# Side-chain chemistry of a minibinder for a gamma carbonic anhydrase family protein

The site on this gamma carbonic anhydrase family protein mixes nonpolar side chains, exposed glycine-rich backbone and charged groups. Covering such a surface displaces water, so a binder faces the problem of matching its shape while leaving polar groups with suitable partners. Here a 66-residue minibinder meets the site with two helices and the loop between them. All structures and binding effects are predicted by computation, and none comes from an experiment.

Target sequence: MNKYSLKKRIPSIEASAYVAPGAHIIGNVTLGKQSSIWFNAVLRGDEEAIEVGDGTNVQDGTIVHADPGYPVKIGKNVTVGHNATIHGCIIEDGALIGMGATVLNGAVIKKGAVVGAGALVPENRVIEENALAVGLPARPISKLSEEESRKAQAGADTYIARGIEYKNEGI

Starting binder sequence: SRAEGLPPPNREMYAILEEIQEVLEPKLLDAEIQLVEDPDDPEAQRTFAESLEAYEATKRMQEALQ

The predicted pose of the binder on its target:
């Protein structure tokens, strides 16, 4: 069992979404079309809502939680890498969250931004559109060109196809 | 440029550090993209870690020039 209602709040999951074995989705969570939640990820919508937009992938072991006043909103075609911590923040369309990154309450990751592997985005920090931000704490180090942005966003399409493949295999 | 207000020797060194950063930035991005594809890729892990350390060092050197 990997989908749980809590206090009459029931996950809303589009039929085309893929939820892998070992993933746990609790309470007030919305998964959009062709989104995918991978092995051992946890989305716990017990305090505030968690929204996951169309075509977004939340990869293996990632933990998503929301504090009161800080709902999580993840836009369309976002890639959230392995073992990230997504906590009370907004991640806009086409962003890439690197493996092992932490994004804290009130942070905003704007469209097409890339948060590097292992980075820490502090509370209320804004990572601007198409910025590459890295480090502890994360700092913007460059802006992606159109070609770089296209390369960074291509992984979302890969994971849409991968979700379809795993679903077809009965996994 | 951010170097414009510096004395000539510091301006030249600052620009060299910017050139190094320009080489490191695409390496960081490319390694990050590869880590999305394969998180267990040891070359991508090493490239990202080493490039980040080098980038941070250039930033500290630039701060010291000001």
């Amino acid at each position: 069992m990997n989908k749980y209602s809590l206090k009459k709040r029931i996950p809303s999951i589009e039929a085309s979404a893929y939820v892998a074995p070992g993933a746990h989705i609790i309470g007030n969570v919305t998964l959009g079309k062709q989104s995918s939640i991978w092995f051992n990820a946890v989305l716990r919508g017990d305090e505030e809502a968690i929204e996951v937009g169309d075509g977004t992938n939340v990869q293996d072991g990632t933990i998503v939680h929301a504090d009161p006043g800080y709902p999580v909103k993840i836009g369309k075609n976002v890639t959230v890498g392995h073992n990230a911590t997504i906590h009370g923040c907004i991640i806009e369309d086409g962003a890439l969250i690197g493996m092992g990154a932490t994004v804290l309450n009130g942070a905003v990751i704007k469209k097409g931004a890339v948060v590097g592997a292992g980075a820490l985005v502090p509370e209320n920090r804004v990572i601007e559109e198409n910025a590459l931000a890295v480090g502890l704490p994360a700092r913007p180090i460059s802006k992606l060109s159109e070609e770089e942005s296209r390369k960074a966003q291509a992984g979302a399409d890969t994971y849409i196809a991968r979700g379809i493949e795993y679903k077809n295999e009965g996994i | 440029s951010r170097a414009e207000g510096l004395p000539p020797p510091n301006r030249e060194m600052y620009a060299i550090l910017e050139e190094i950063q320009e080489v490191l930035e695409p390496k960081l991005l490319d390694a990050e993209i590869q880590l999305v594809e394969d998180p267990d890729d040891p070359e991508a892990q090493r490239t990202f870690a080493e490039s980040l350390e080098a980038y941070e060092a250039t930033k500290r050197m630039q701060e010291a020039l000001q």

Each design makes one substitution in the template, meaning the best binder up to that point, and is compared with it.

## Helix 1 packing and the Arg139 region

L29R makes predicted binding far weaker. In the template, Leu29 on helix 1 rests against the target's Val114, Leu144 and Glu148, whereas the arginine design cannot be placed reliably on the target. A long, charged side chain probably costs too much to bury in this largely nonpolar patch, even with a glutamate nearby.

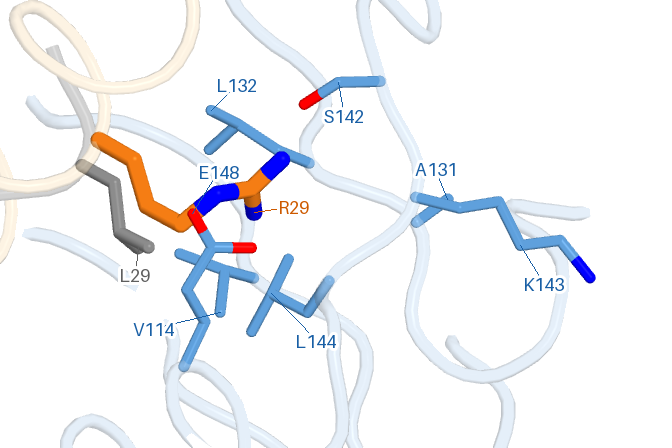
L29R is overlaid on the template's pose, with the old side chain in gray, the new one in orange, and target residues including Val114, Leu144 and Glu148 in blue. Here and below, any dashes link polar atoms that lie close in one sampled model; the text follows the consensus of the predictions, so the two can differ.

E56D, on helix 2, leaves predicted binding about the same. Aspartate is one methylene shorter than glutamate but still forms the salt bridge with the target's Arg139, which suggests some freedom in reach. The template keeps Glu56.

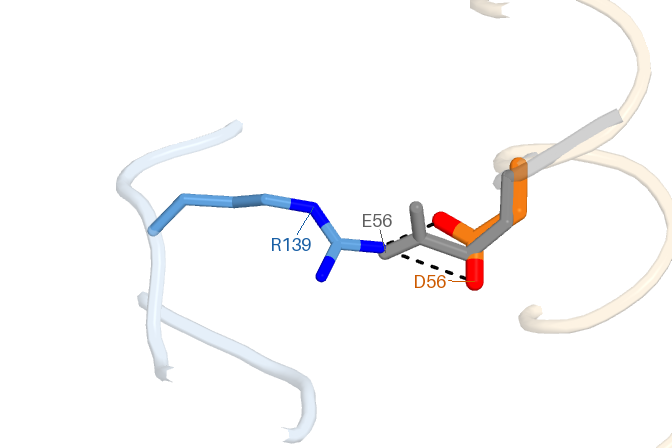
E56D is shown beside the target's Arg139.

I33A is computed to be highly unfavorable. The binder's Ile33, on helix 1, lies against Lys151 and Ala152 of a target helix, and with alanine no dependable binding arrangement emerges. A lone methyl group is probably too small to cover that surface.

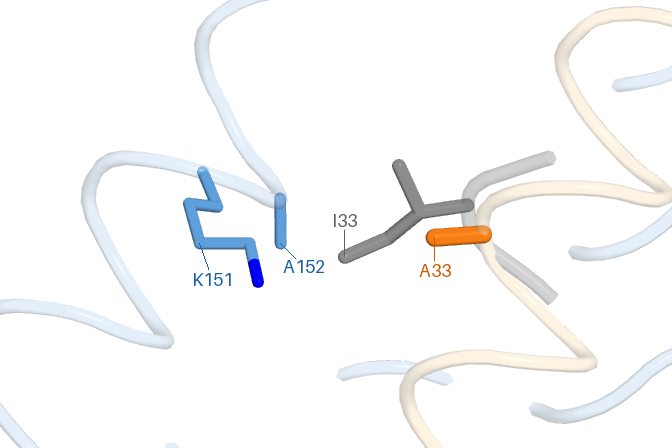
I33A is laid onto the template's pose next to the target's Lys151 and Ala152.

With K59E, predicted binding is far stronger. Lys59 on binder helix 2 only grazes the target's Arg139, while glutamate forms a salt bridge with it, so a likely repulsion gives way to attraction. Elsewhere, the backbone of binder Val36 gains a hydrogen bond to target Tyr159, and binder Glu37 gains packing and a hydrogen bond with target Thr158. This design becomes the template.

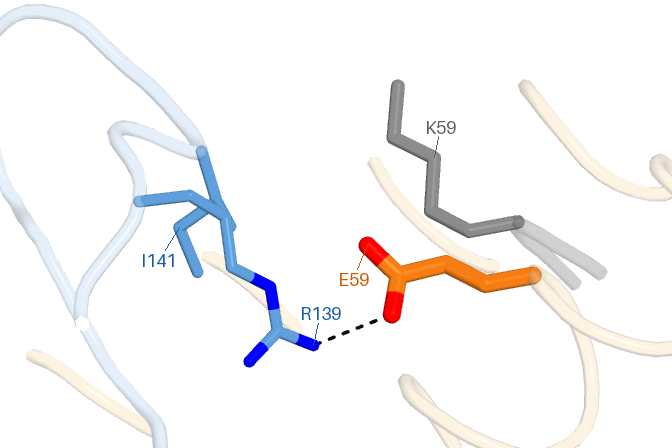
K59E is shown with the target's Arg139 and Ile141.

E56Q is expected to hurt binding. The binder's Glu56 pairs with target Arg139, but the similarly sized, neutral glutamine merely brushes target Gly135. Binder Glu37 also loses its contacts with target Thr158. Since aspartate is tolerated, charge seems to matter more than length at position 56, and the glutamate stays.

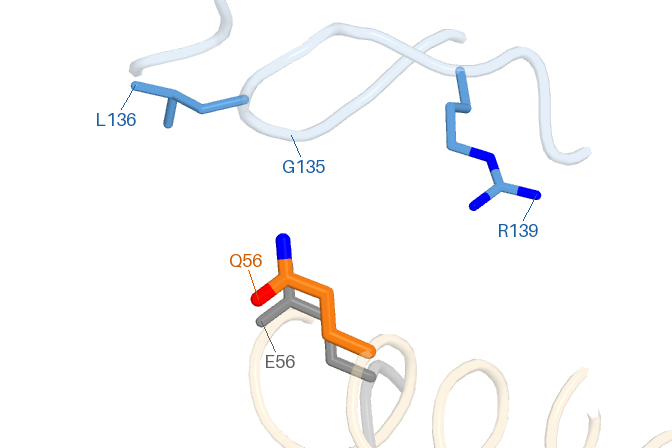
E56Q appears with the target's Gly135, Leu136 and Arg139.

## The contact face and flanks of helix 1

Predicted binding is weaker with D30H. The binder's Asp30 forms a salt bridge with target Lys151, whereas histidine finds no lasting partner, and the hydrogen bond from binder Glu37 to target Thr158 disappears too. Removing a negative charge near the lysine is a plausible cause.

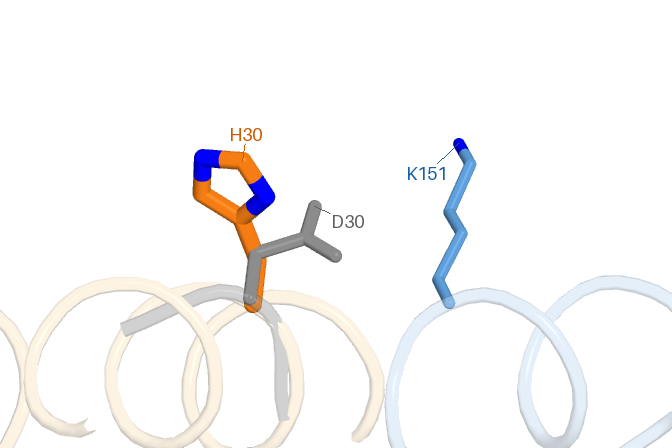
D30H is shown near the target's Lys151.

V36D is expected to hurt binding severely. Val36, toward the end of binder helix 1, nestles against the target's Thr79 and Leu96, and its backbone hydrogen-bonds to target Tyr159. The aspartate design has no trustworthy placement, probably because a carboxylate here would shed its water without meeting a compensating charge.

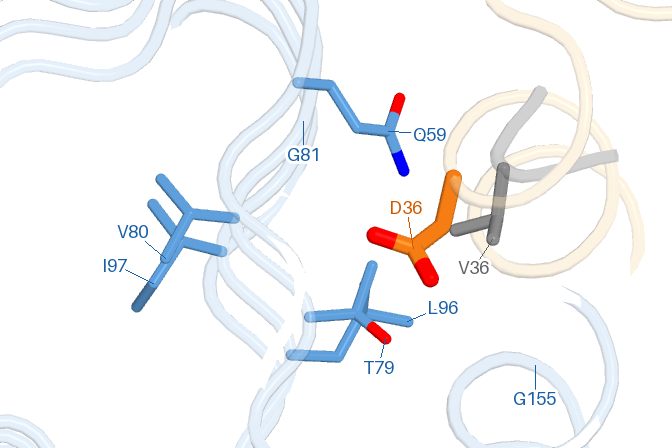
V36D is superimposed on the template's pose among the target's Gln59, Thr79, Gly81 and Leu96.

E32H gives far weaker predicted binding. The binder's Glu32 lies across the target's Leu96, Gly116 and Ala117 and hydrogen-bonds to the Ala117 backbone. With histidine, the modelled complex is too uncertain to assign contacts. The rigid ring may fit poorly so close to the target's main chain.

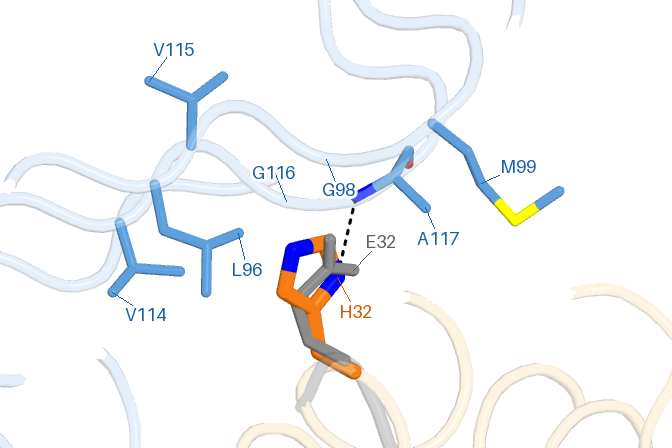
E32H is shown with target residues including Leu96, Gly116 and Ala117.

E25Y is computed to be unfavorable. The binder's Glu25 sits against the target's Ile141 and Ser142. Tyrosine keeps the Ser142 contact, gives up Ile141, and reaches target Leu132 and Glu148, hydrogen-bonding to the latter. Meanwhile binder Leu29, one helical turn away, loses touch with target Val114. The ring's new contacts may not repay the disturbance to its neighbor.

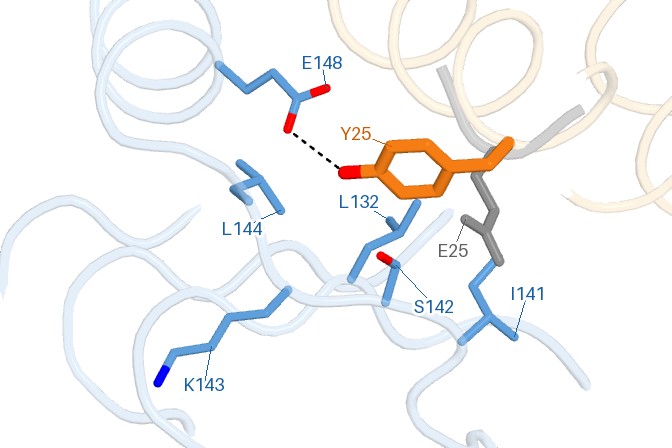
E25Y appears among the target's Leu132, Ile141, Ser142 and Glu148.

L29E weakens predicted binding greatly. In place of leucine's fit against the target's Val114, Leu144 and Glu148, there is no convincing bound arrangement. Both a positive and a negative side chain fare badly here, which points to a need for nonpolar packing, and glutamate may also be repelled by Glu148. The template still carries only K59E.

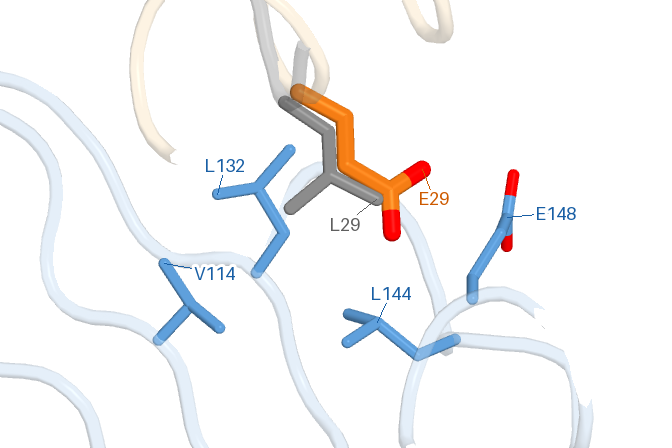
L29E is overlaid on the template's pose with the target's Val114, Leu132, Leu144 and Glu148.

E32T is computed to be favorable. Threonine gives up glutamate's packing against target Leu96 and Ala117 but retains the Gly116 contact and the hydrogen bond to the Ala117 backbone. Binder Leu29 now also reaches target Leu132, and binder Val36 reaches target Gly98, although binder Glu37 lets go of target Thr158. Unlike histidine, a compact polar residue may satisfy the backbone while letting its neighbors settle closer. This design becomes the template, carrying E32T and K59E.

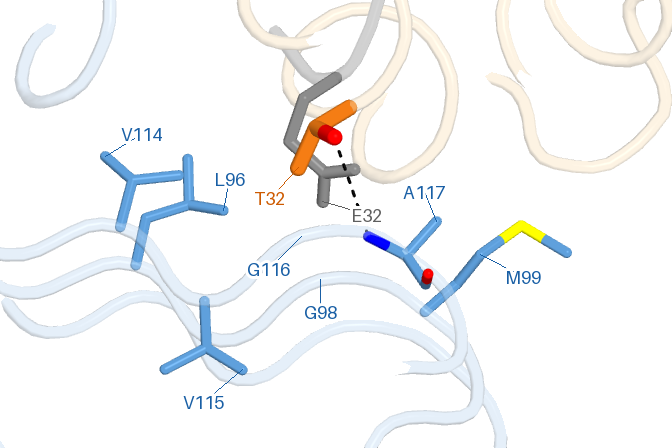
E32T is shown with the target's Leu96, Gly98, Gly116 and Ala117.

## Helix 2 and the later turns of helix 1

E59S has little effect on predicted binding. Serine makes no steady contact with the target, and the salt bridges to target Arg139 from both Glu59 and Glu56 of the binder are lost. This suggests that the gain from K59E owes more to removing lysine than to adding a bridge. It also cautions against blaming the E56Q result on a lost bridge alone, since nearby negative charge may count without direct pairing. The template keeps Glu59.

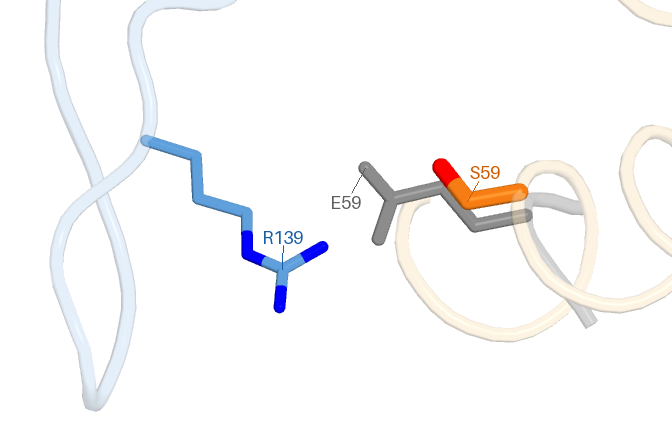
E59S is shown beside the target's Arg139.

I33T is expected to hurt binding. Where isoleucine presses against the target's Lys151 and Ala152, threonine only skims these residues and target Leu96. It is branched like isoleucine but smaller and more polar. Taken with the alanine design, this suggests that position 33 needs nonpolar bulk.

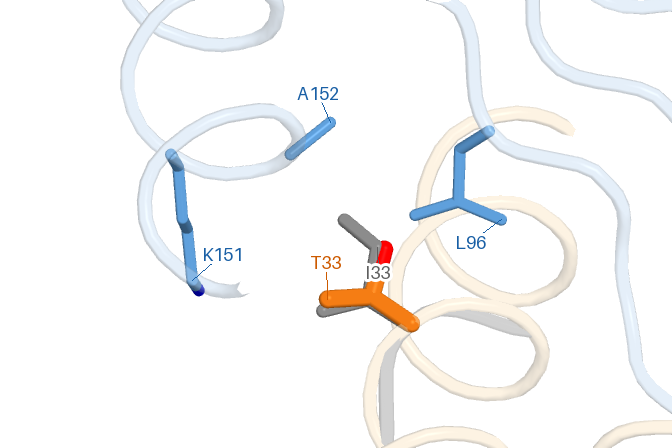
I33T appears with the target's Leu96, Lys151 and Ala152.

E37Y is computed to be roughly neutral. In the current template, Glu37 on helix 1 forms a salt bridge with target Arg162. Tyrosine instead lies against target Gly155 and Thr158 and hydrogen-bonds to the Gly155 backbone, while binder Val36 loses contact with target Gly98. The gains and losses may cancel, and Glu37 is retained.

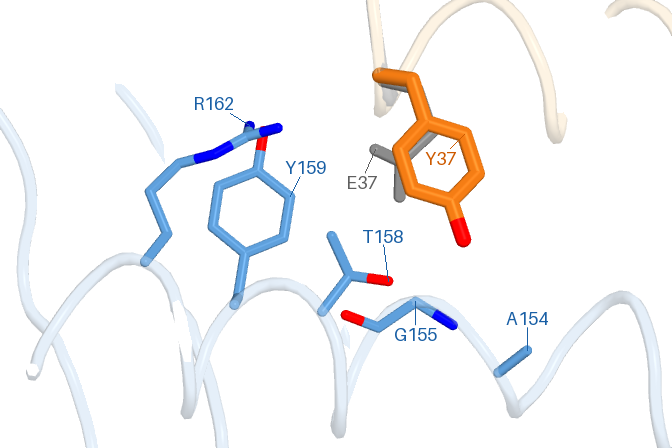
E37Y is shown alongside the target's Gly155, Thr158 and Arg162.

With D30E, predicted binding is essentially unchanged. Aspartate's salt bridge to target Lys151 is lost, and the longer glutamate holds no persistent contact. Loss of that bridge alone therefore does not explain the histidine result, and an acid near the lysine may be enough. Asp30 remains in the template.

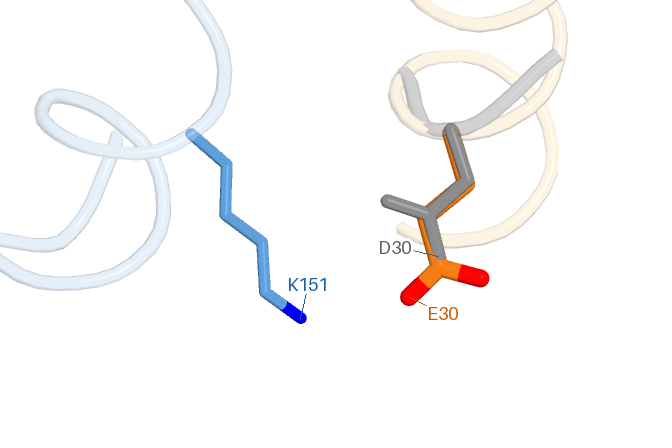
D30E is shown near the target's Lys151.

L35V makes predicted binding weaker. Both side chains touch the target's Met99, but with valine, binder Thr32 loses its hydrogen bond to the target's Ala117 backbone, and Pro39 in the binder's loop parts from Met99. The shorter, beta-branched residue may change how this end of helix 1 sits, and it is not carried forward.

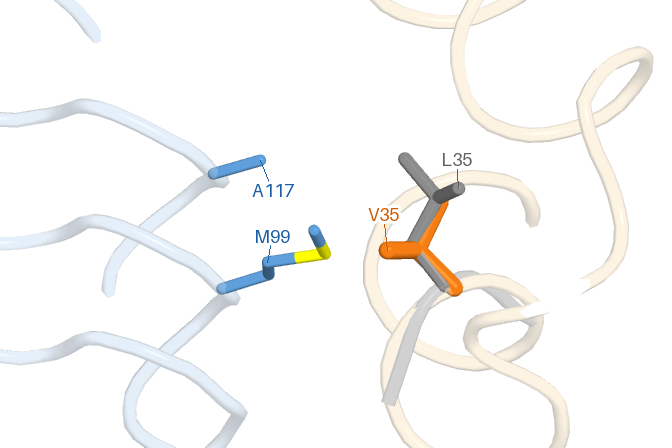
L35V appears with the target's Met99 and Ala117.

## The whole interface

The best design overall carries E32T and K59E. Its modelled interface is confident, and its predicted binding is far stronger than that of the starting binder.

Final binder sequence: SRAEGLPPPNREMYAILEEIQEVLEPKLLDATIQLVEDPDDPEAQRTFAESLEAYEATERMQEALQ

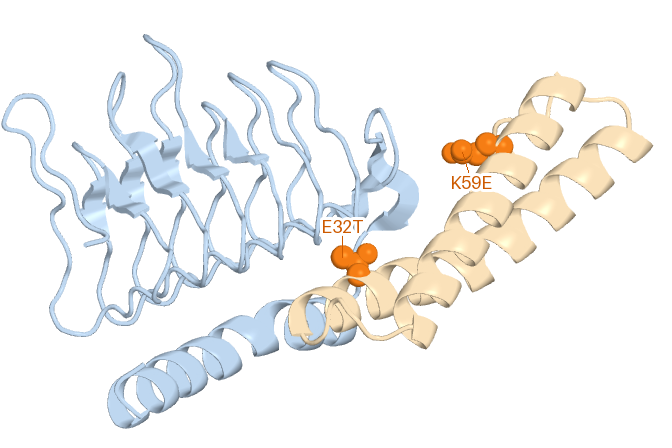
The final complex is shown with the target in pale blue, the binder in pale orange, and the side chains changed by E32T and K59E as orange spheres.

The predictions favor an interface carried by nonpolar side chains on binder helix 1: Leu29 against the target's Val114, Leu132 and Leu144, Ile33 against its Lys151 and Ala152, Leu35 against its Met99, and Val36 against its Thr79 and Leu96. Among these, binder position 32 does best with a compact threonine that hydrogen-bonds to the target's backbone. The binder's Pro39, Phe48, Leu52 and Tyr55 add packing, but their preferences are untested.

Around this core, the predictions favor acids at binder positions 30 and 56, near the target's Lys151 and Arg139, with either length accepted. Binder position 59 takes glutamate or serine, and position 37 glutamate or tyrosine. They disfavor lysine at 59, charge at 29, aspartate at 36, smaller side chains at 33 or 35, histidine at 30 or 32, glutamine at 56 and tyrosine at 25.